User: The surface to consider on E2 family protein E, from Bacillota, is a proline-rich loop, a second loop rich in aromatic and basic residues, and the strands beside them. The binder is an antibody Fv, numbered sequentially along each chain, with H: for heavy and L: for light.
Target sequence: MPLLEDDEQYLTEKGWRFEIHEEPERTLLVIKDYQLPSKFTLDMTDVLIIIPRLYPMNPLDMFWVRPEIRLKASGAYPQAADYFENYLGDRWQRFSRHYQWRPNIDSLESHLRVIQNSLERA
Starting design: VH: EVQLVESGPALVKPTQTLTLTCSFSGFSLDTDGEMVSWIRQPPGKALEWLALIALVLGKDYITYSSSLKTRLTISKDTSKSQVVLTMTNMDPVDTATYYCARLVFVQDTNAFVFDLWGRGTLVTVSS VL: QPVLTQPPSASGTPGQRVTISCSGSSSLIDANRISWYQQVPGTAPKLLIYGDDKRASGVPDRFSGSKSATSASLAISGLQSEDEADYYCAAFDSIGSDTTVFGGGTKLTVL

Structure prediction before any mutation:
């Protein structure tokens, strides 16, 4: 499935490089070279968002990163970010972050804001 | 009142095509957010999910059980408040109670749940 | 193929606490919301628990749900004879295939 028109427009307006990888039952969106807060072991990473076919009725939930990141100060994985899953032939670190989804209001834009806030508060 | 009622033949011969109708009231499939599935249960055995139909962004969205998808077709007629399931090439192992059920998204938890079930209709496949 | 595994049977005496487990991969259980259905023999299933731990309308507070990364549990405290039924856990696999996965079911006997 291609991105929704509003979602593609949002990504373009923000100037992110992204890749769209279609699977039979979902779309894998990869945001390239996502800038990270300085508290992490890397300055940037790729961010994977899984977009189910029922989106926006089905929530966007969680996110994944590659390469993996840790907190500099402790050397530990962030909270609920110590599971890894395979996508696109690579191993991705899962960030299990959940929030109340509102199908008529929330979108890729609001999910990316949740991702940013989650990384800042980690 | 919100309800779903399954109807169709009680007896089908092997190789025949089964057609089941789910007649529902108290909700609609011409707006986003409410969906209908078919689920079956062989006597004494577990529930098995079969298919889902929904309206998403003005288009019908359909998913099928991967093991049965070549045999299943689901459709809706919103003017009649009906969902129809067709299953081809019936076999005695397909003997089961067939349920239609409403799937809803519960926003406070992000859960998809079957909040309403029909009473089921037993279909026996025998020569 | 995602699978939810339940014990085939469970039992208890009136007044006891019984738990029914539901296990699976973290990509199924941690990533999705778990629901529980009660099926009295000869009837259609009924929703008991949704969103891992929320009771459906009209469900007594002696029924409760909980979840870890690879397991979900239904607990019934103060067991009553009317609780004798089959219990199914389920998940809508929103990350995988937009399909519902049911557990194999647990037959609860009240002794």
């Amino acid at each position: 499935m291609p991105l929704l028109e509003d979602d593609e427009q949002y990504l373009t307006e923000k100037g992110w490089r992204f890749e769209i990888h279609e699977e039979p039952e979902r779309t894998l969106l990869v945001i390239k070279d996502y800038q990270l807060p300085s508290k992490f072991t890397l300055d940037m990473t790729d961010v994977l968002i899984i977009i189910p076919r029922l989106y926006p009725m089905n929530p966007l939930d969680m996110f994944w990163v590659r390469p993996e990141i840790r907190l500099k100060a402790s050397g530990a994985y962030p909270q609920a970010a110590d599971y890894f899953e395979n996508y696109l032939g690579d191993r991705w670190q899962r960030f299990s972050r959940h929030y109340q989804w509102r199908p008529n209001i929330d979108s890729l834009e609001s999910h990316l804001r949740v991702i940013q806030n989650s990384l800042e508060r980690a | 009142e919100v309800q779903l009622v399954e109807s169709g033949p009680a007896l089908v011969k092997p190789t025949q095509t089964l057609t089941l109708t789910c007649s529902f009231s108290g909700f609609s499939l011409d707006t986003d957010g409410e969906m209908v599935s078919w689920i079956r249960q062989p006597p004494g055995k577990a529930l098995e999910w079969l298919a889902l139909i929904a309206l998403v962004l003005g288009k019908d969205y359909i998913t099928y059980s991967s093991s049965l998808k070549t045999r299943l077709t689901i459709s809706k007629d919103t003017s009649k408040s009906q969902v129809v399931l067709t299953m081809t090439n019936m076999d005695p192992v397909d003997t089961a109670t067939y349920y239609c059920a409403r799937l809803v998204f519960v926003q406070d938890t992000n859960a998809f749940v079957f909040d309403l079930w029909g009473r089921g209709t037993l279909v026996t496949v025998s020569s | 193929q995602p699978v939810l595994t339940q014990p085939p049977s469970a039992s208890g005496t009136p007044g006891q606490r019984v738990t029914i487990s539901c296990s699976g991969s973290s990509s199924l259980i941690d990533a999705n919301r778990i629901s529980w259905y009660q099926q009295v023999p000869g009837t259609a299933p009924k929703l008991l628990i949704y969103g891992d731990d929320k009771r459906a309308s009209g469900v007594p507070d002696r029924f409760s749900g909980s979840k870890s990364a690879t397991s979900a549990s239904l607990a019934i405290s103060g067991l009553q004879s009317e609780d004798e039924a089959d219990y199914y856990c389920a998940a809508f696999d929103s990350i995988g295939s937009d399909t519902t996965v049911f557990g194999g079911g647990t037959k609860l006997t009240v002794l």
What holds them together?

Advisor: Both the complexes and the binding outcomes discussed here are computed from models; nothing has been measured. In the starting model, the heavy chain covers target Leu54 to Pro59 and Trp101 to Pro103. H:Phe105 and H:Phe112, both in CDR-H3, supply aromatic packing there. The light chain reaches the strands: L:Asp30 forms a salt bridge with target Arg94, and L:Asp98 hydrogen-bonds to the backbone of target Arg53 and Leu54.

User: Take H:F112Y/L:R33N first. H:Phe112 packs on target Asn58 and Pro59, while L:Arg33, in CDR-L1, only grazes target Asp61 and His98. What happens?

Advisor: Predicted binding is much weaker, so the starting design remains the best design so far. Neither new side chain can be placed with confidence. Tyrosine adds a polar hydroxyl and asparagine removes a positive charge; either might contribute, but the pair cannot be separated.

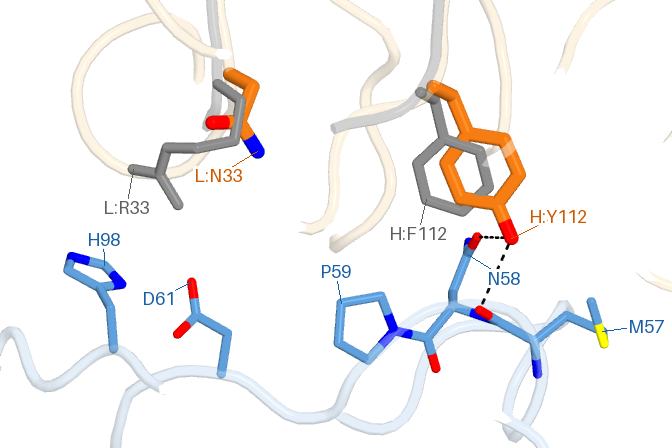
H:F112Y/L:R33N near target Met57, Asn58, Pro59, Asp61 and His98, with old side chains gray, new ones orange and target residues blue. The close-ups each come from a single predicted structure, whose polar contacts are dashed; the text counts only contacts that most of the models share.

User: Next is H:G33R in CDR-H1. The glycine makes only slight contact with target Met57. How does arginine do?

Advisor: The substitution is predicted to be strongly deleterious and is dropped. The model finds no reliable position for the arginine. Probably a large, charged side chain does not suit a spot that held almost nothing, beside an apolar methionine.

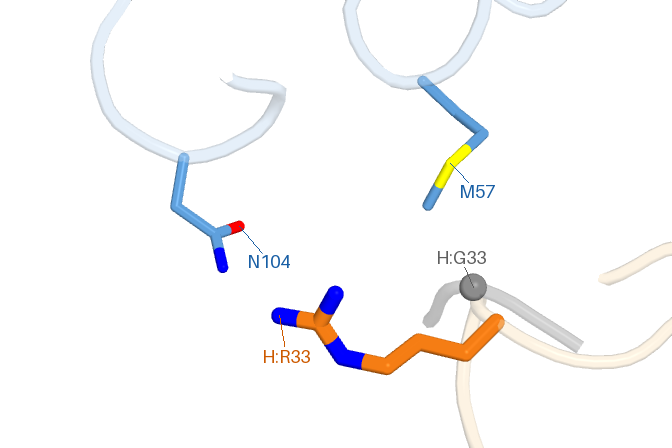
H:G33R, shown with target Met57 and Asn104.

User: Now H:L52F, in CDR-H2. The leucine lightly touches target Leu54. Does an aromatic ring change anything?

Advisor: It is predicted to be neutral, and the best design so far stays unchanged. H:Phe52 does pack on target Leu54, and H:Ile62 and H:Thr63 gain hydrogen bonds to target Arg53. Against that, L:Ser97 loses its packing on target Glu25 and L:Asp98 a hydrogen bond to the backbone of Leu54. These gains and losses may offset each other.

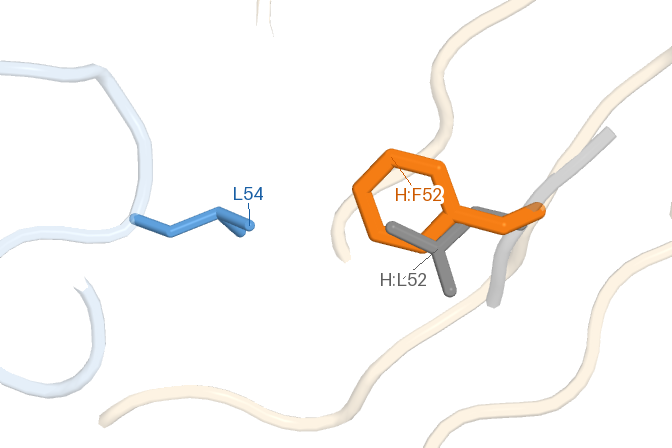
H:L52F, shown with target Leu54.

User: In CDR-L3, L:G96V replaces a glycine that sits lightly against target Glu25 and Arg26. What is the result?

Advisor: Predicted binding is much weaker, and the glycine is kept. Valine has no dependable placement in the model. Its added bulk is the likely problem, since glycine has no side chain to accommodate.

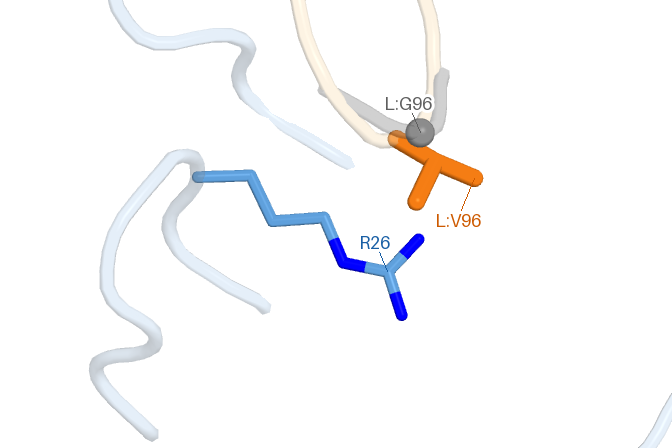
L:G96V, shown with target Arg26.

User: Consider H:F105W/H:D108L in CDR-H3. H:Phe105 packs on target Pro59, Trp101 and Pro103; H:Asp108 just brushes Gln100. What follows?

Advisor: This step is predicted to be strongly deleterious, so both original residues stay. The model is unsure where either replacement goes. The larger tryptophan may not fit where phenylalanine did, but the lost aspartate charge could matter too, and this step cannot tell them apart.

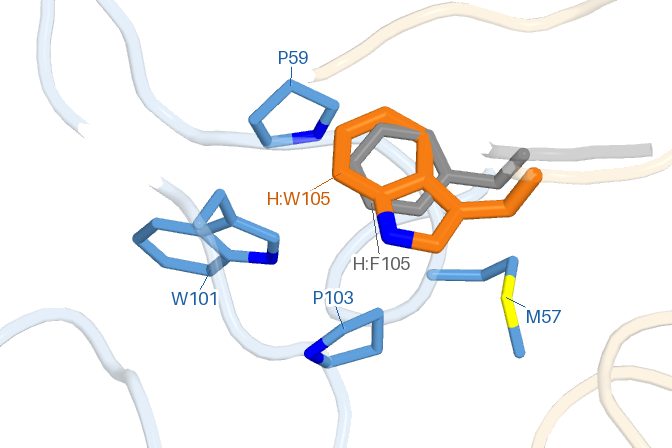
H:F105W, shown with target Met57, Pro59, Trp101 and Pro103.

User: The next pair is H:Y61E/L:S97W. H:Tyr61, in CDR-H2, packs on target Arg53 and Leu54; L:Ser97, in CDR-L3, packs on Glu25. Where does that lead?

Advisor: Predicted binding is stronger, and both substitutions carry forward into a new best design so far. H:Glu61 keeps the packing and adds a salt bridge with target Arg53, while L:Trp97 still packs on Glu25. H:Val56 gains packing on Met57, and L:Phe92 loses its packing on Leu54. The new opposite charge beside Arg53 may help, but the two changes arrived together.

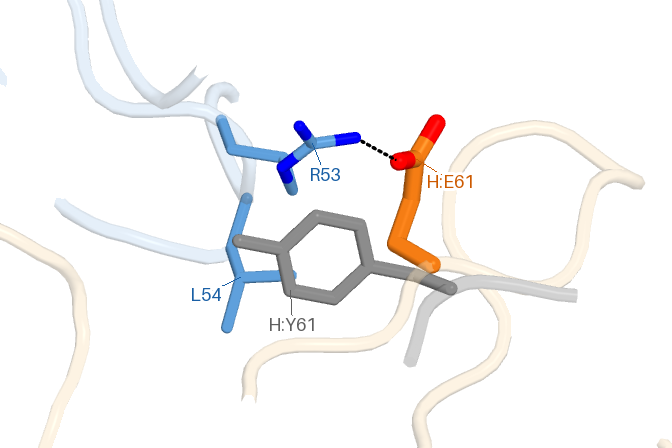
H:Y61E, shown with target Arg53 and Leu54.

User: On that design, try H:L52N/L:S26N. H:Leu52 still only skims target Leu54. L:Ser26, in CDR-L1, packs on Tyr83 and makes a backbone hydrogen bond to Arg94. And the outcome?

Advisor: No real change is predicted, so neither substitution is adopted. H:Asn52 touches Leu54 as lightly as before. L:Asn26 keeps its packing on Tyr83, with its side chain now hydrogen-bonding to Arg94. Elsewhere, H:Glu61 loses packing on Arg53 and H:Lys69 a salt bridge with Glu25. Largely preserved contacts at the two edited sites fit a neutral result.

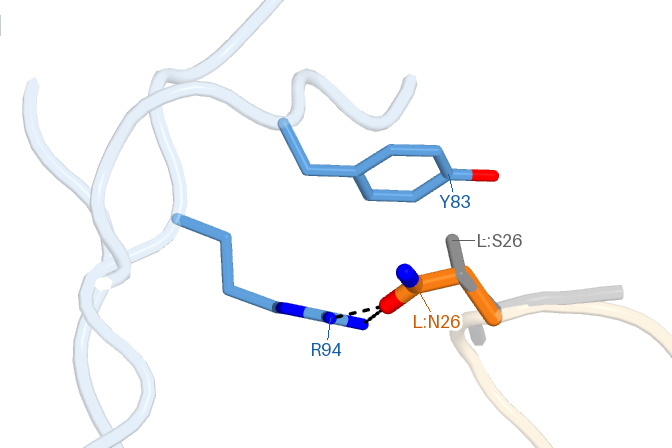
L:S26N, shown with target Tyr83 and Arg94.

User: H:F112P changes CDR-H3 alone. The phenylalanine packs on target Asn58 and Pro59. What does proline do?

Advisor: Predicted binding is weaker, and H:Phe112 is retained. H:Pro112 holds no lasting contact with the target. H:Phe105 also shifts its packing, gaining Met57 and Asn58 but losing Trp101 and Pro103. Loss of the aromatic ring at 112 is a likely cause, here without a second substitution to confuse matters.

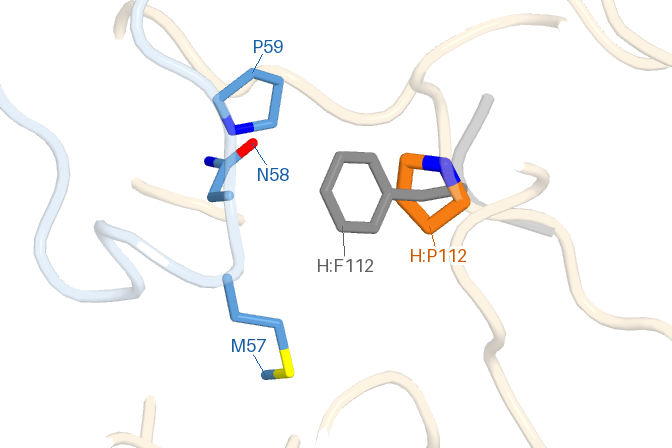
H:F112P, shown with target Met57, Asn58 and Pro59.

User: What about H:M35E in CDR-H1? In the best design so far, the methionine lies lightly against target Leu54.

Advisor: It is predicted to be deleterious, and methionine stays. H:Glu35 makes only light contact with Leu54 and Asn58. New hydrogen bonds from H:Ile62 to Arg53 and L:Ser26 to Arg94 do not rescue the prediction. A negative charge is probably a poor match for the apolar leucine.

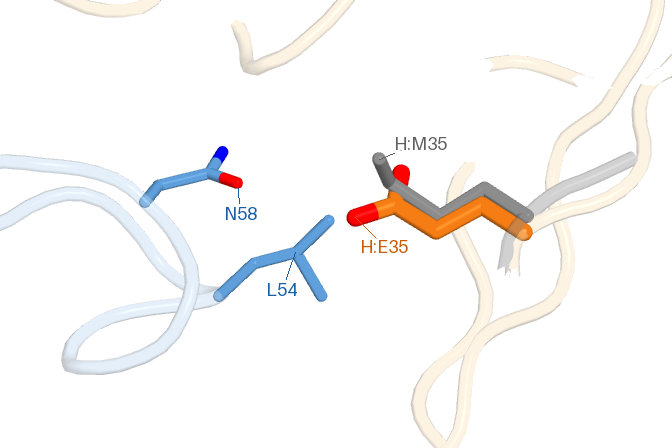
H:M35E, shown with target Leu54 and Asn58.

User: Then H:F105H/L:D30V. H:Phe105 packs on target Pro59, Trp101 and Pro103. L:Asp30, in CDR-L1, has a salt bridge with Arg94 and a hydrogen bond to Ser96. How does the pair fare?

Advisor: Much weaker binding is predicted, and the pair is rejected. Neither histidine nor valine settles into a trustworthy position. Valine cannot replace aspartate's charge opposite Arg94, a plausible loss, though histidine's greater polarity may also hurt. The blame cannot be divided.

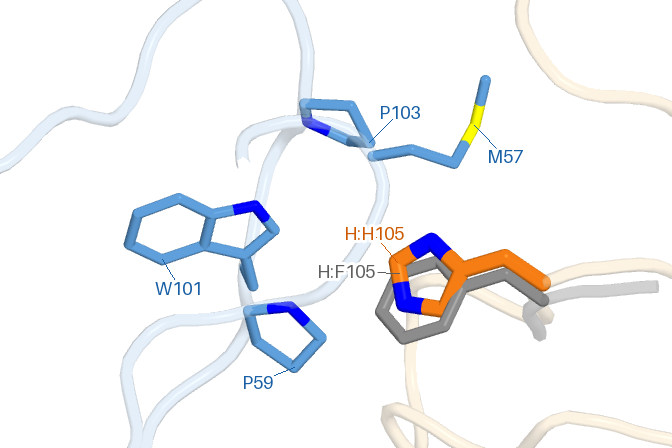
H:F105H, shown with target Met57, Pro59, Trp101 and Pro103.

User: L:D98E keeps the charge but lengthens the side chain in CDR-L3. L:Asp98 packs on target Leu54 and hydrogen-bonds to Asn58 and to the backbone of Arg53 and Leu54. Does length matter?

Advisor: The substitution is predicted to be beneficial and becomes part of the best design so far. L:Glu98 keeps all those hydrogen bonds and also packs on Pro52 and Arg53. Its extra length probably allows the wider contact. This comes despite H:Glu61 losing packing on Arg53 and H:Lys69 its salt bridge with Glu25.

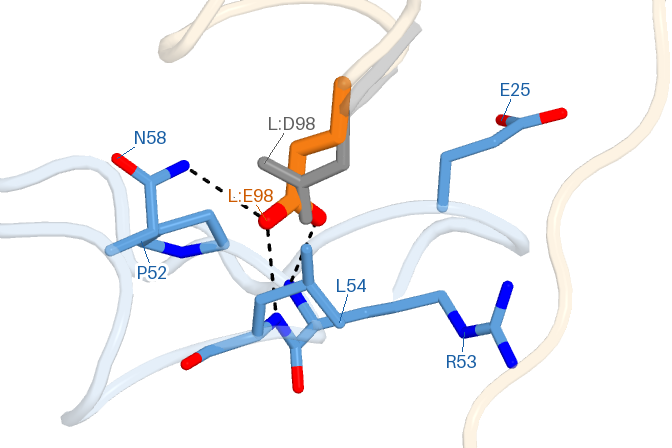
L:D98E, shown with target Glu25, Pro52, Arg53, Leu54 and Asn58.

User: L:W97S puts serine back in CDR-L3, where the tryptophan packs on target Glu25. What changes?

Advisor: Very little: it is predicted to be neutral, and the best design so far keeps L:Trp97. Serine merely grazes Glu25. The tryptophan's larger surface therefore seems to add little by itself, at least in this background.

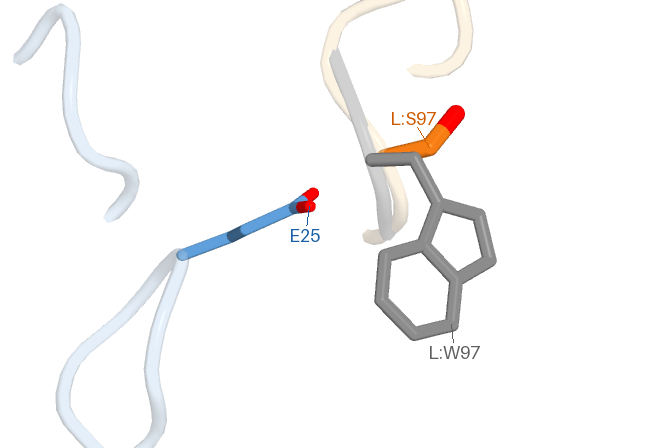
L:W97S, shown with target Glu25.

User: H:L52F/H:V56L enlarges two CDR-H2 side chains. H:Leu52 skims target Leu54, and H:Val56 packs on it. What is predicted?

Advisor: Predicted binding is about the same, so neither is taken up. H:Phe52 packs on Leu54, and H:Leu56 on Leu54 and Met57. However, H:Phe112 loses packing on Pro59 and L:Ile95 on Met62. More apolar contact in one place may simply be paid for in another.

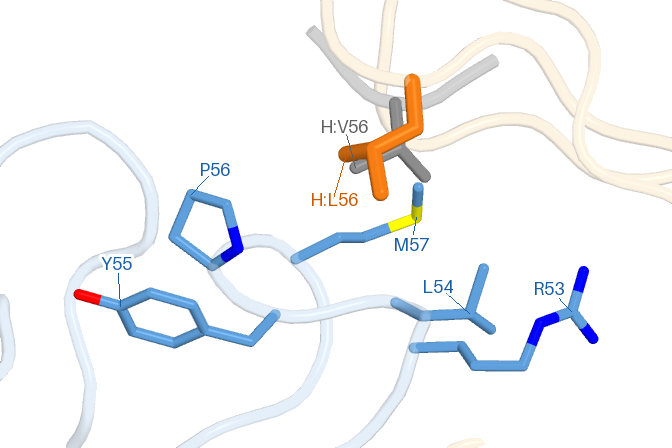
H:V56L, shown with target Arg53, Leu54, Tyr55, Pro56 and Met57.

User: Return to CDR-H3 with H:D108F/H:F112L. H:Asp108 barely meets target Gln100; H:Phe112 packs on Asn58 and Pro59. What comes of it?

Advisor: The pair is predicted to be strongly deleterious and goes no further. H:Phe108 now packs on Gln100, but H:Leu112 only brushes Asn58, and H:Gln107 loses packing on Arg102. Leucine's lack of an aromatic ring may be costly, though the change at 108 prevents a firm assignment.

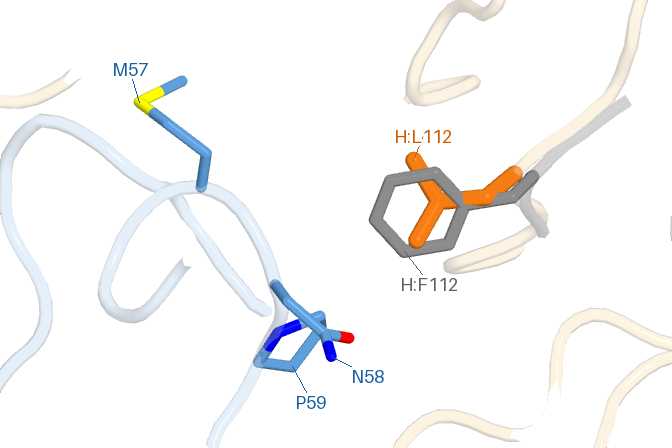
H:F112L, shown with target Met57, Asn58 and Pro59.

User: H:F105V tests that CDR-H3 position alone. The phenylalanine packs on target Pro59, Trp101 and Pro103. Is valine enough?

Advisor: Predicted binding is weaker, so phenylalanine remains. H:Val105 makes just a passing contact with Met57, and H:Gln107 loses packing on Arg102. The smaller, non-aromatic side chain probably cannot cover the same surface.

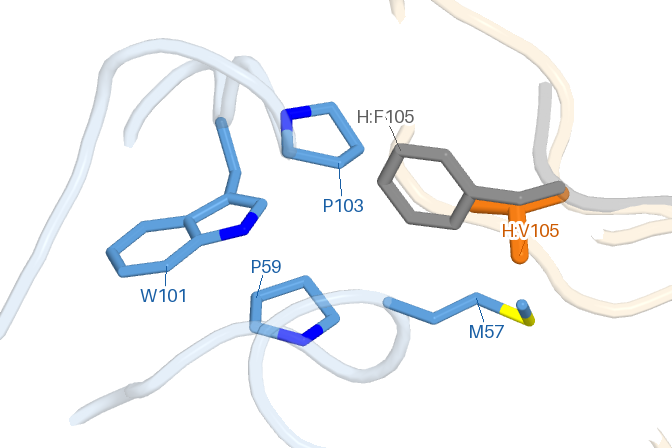
H:F105V, shown with target Met57, Pro59, Trp101 and Pro103.

User: Now H:E61Y/L:S26F. H:Glu61 has a salt bridge with target Arg53 and packs on Leu54. L:Ser26 packs on Tyr83 and makes a backbone hydrogen bond to Arg94. What does this exchange bring?

Advisor: Stronger binding is predicted, and both substitutions enter the best design so far. H:Tyr61 gives up the salt bridge but packs on Arg53 and Leu54. L:Phe26 loses the hydrogen bond and packs on both Tyr83 and Arg94. Nearby, L:Ser27 gains a hydrogen bond to Glu85, while L:Ile95 loses packing on Met62. The added aromatic surface in CDR-L1 may help, but the step does not isolate it.

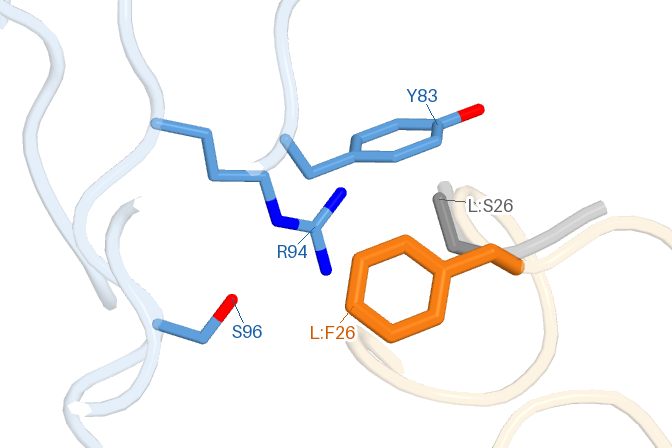
L:S26F, shown with target Tyr83, Arg94 and Ser96.

User: L:E98S shortens CDR-L3 position 98. The glutamate packs on target Pro52, Arg53 and Leu54, and hydrogen-bonds to Asn58 and the backbone of Arg53 and Leu54. What is lost?

Advisor: Predicted binding is weaker, and L:Glu98 stays. Serine retains only the hydrogen bond to Asn58. L:Trp97 also loses packing on Pro24, and H:Asn110 on Pro59. Serine is probably too short, and lacks the charge, to do glutamate's work.

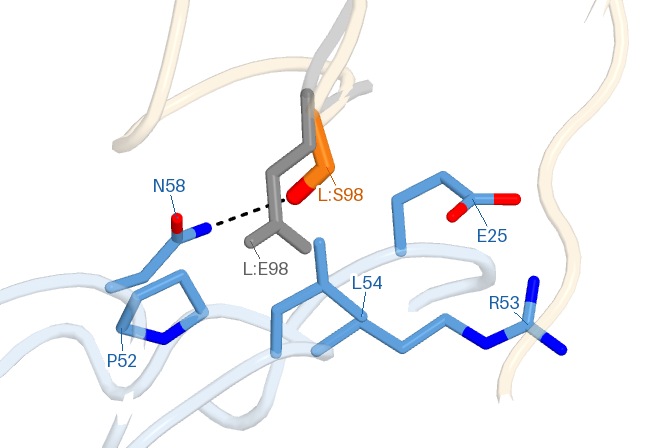
L:E98S, shown with target Glu25, Pro52, Arg53, Leu54 and Asn58.

User: Which design finishes as the overall best?

Advisor: It is the one carrying L:S26F, L:S97W and L:D98E. Its heavy chain matches the start because H:61 returned to tyrosine. Its predicted binding is much stronger than the starting design's, and its modelled interface is confident.
Final design: VH: EVQLVESGPALVKPTQTLTLTCSFSGFSLDTDGEMVSWIRQPPGKALEWLALIALVLGKDYITYSSSLKTRLTISKDTSKSQVVLTMTNMDPVDTATYYCARLVFVQDTNAFVFDLWGRGTLVTVSS VL: QPVLTQPPSASGTPGQRVTISCSGSFSLIDANRISWYQQVPGTAPKLLIYGDDKRASGVPDRFSGSKSATSASLAISGLQSEDEADYYCAAFDSIGWETTVFGGGTKLTVL

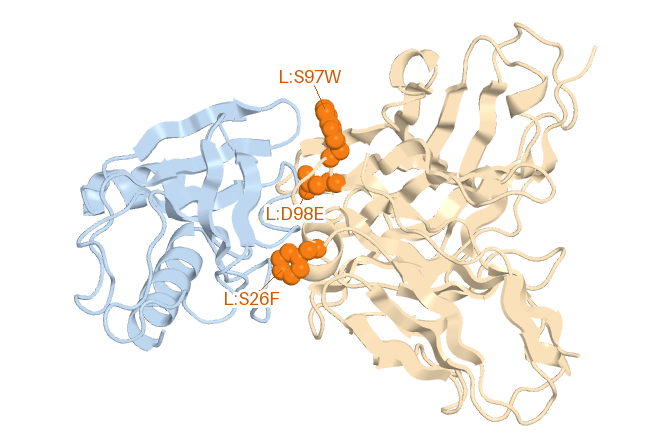
The whole final complex, with the target pale blue, the binder pale orange, and the changed side chains L:Phe26, L:Trp97 and L:Glu98 as orange spheres.

User: So what does this target want from a binder?

Advisor: The predictions favor phenylalanine at H:105 and H:112, against target Met57 to Pro59 and, for H:105, Trp101 and Pro103. Valine at 105 and proline at 112 are each unfavorable alone; the other replacements tried there also fared badly, but in pairs.

At L:98, they favor a long, acidic side chain that reaches Pro52 to Leu54 and Asn58: glutamate over aspartate, and over serine. Keeping L:Asp30 opposite Arg94 looks prudent, though its only replacement came alongside a change at H:105. Phenylalanine at L:26 is promising beside Tyr83 and Arg94, but its benefit is not isolated from H:61, where both tyrosine and glutamate appear in improved designs.

The predictions advise against arginine at H:33, valine at L:96 and glutamate at H:35: bulk or charge where contact is slight. H:52 tolerates what was tried, and L:97 accepts serine or tryptophan, so neither looks decisive. H:Gln107 and H:Asn110 also hold the Tyr99 to Pro103 stretch in the model, but they were never varied, so their importance remains open.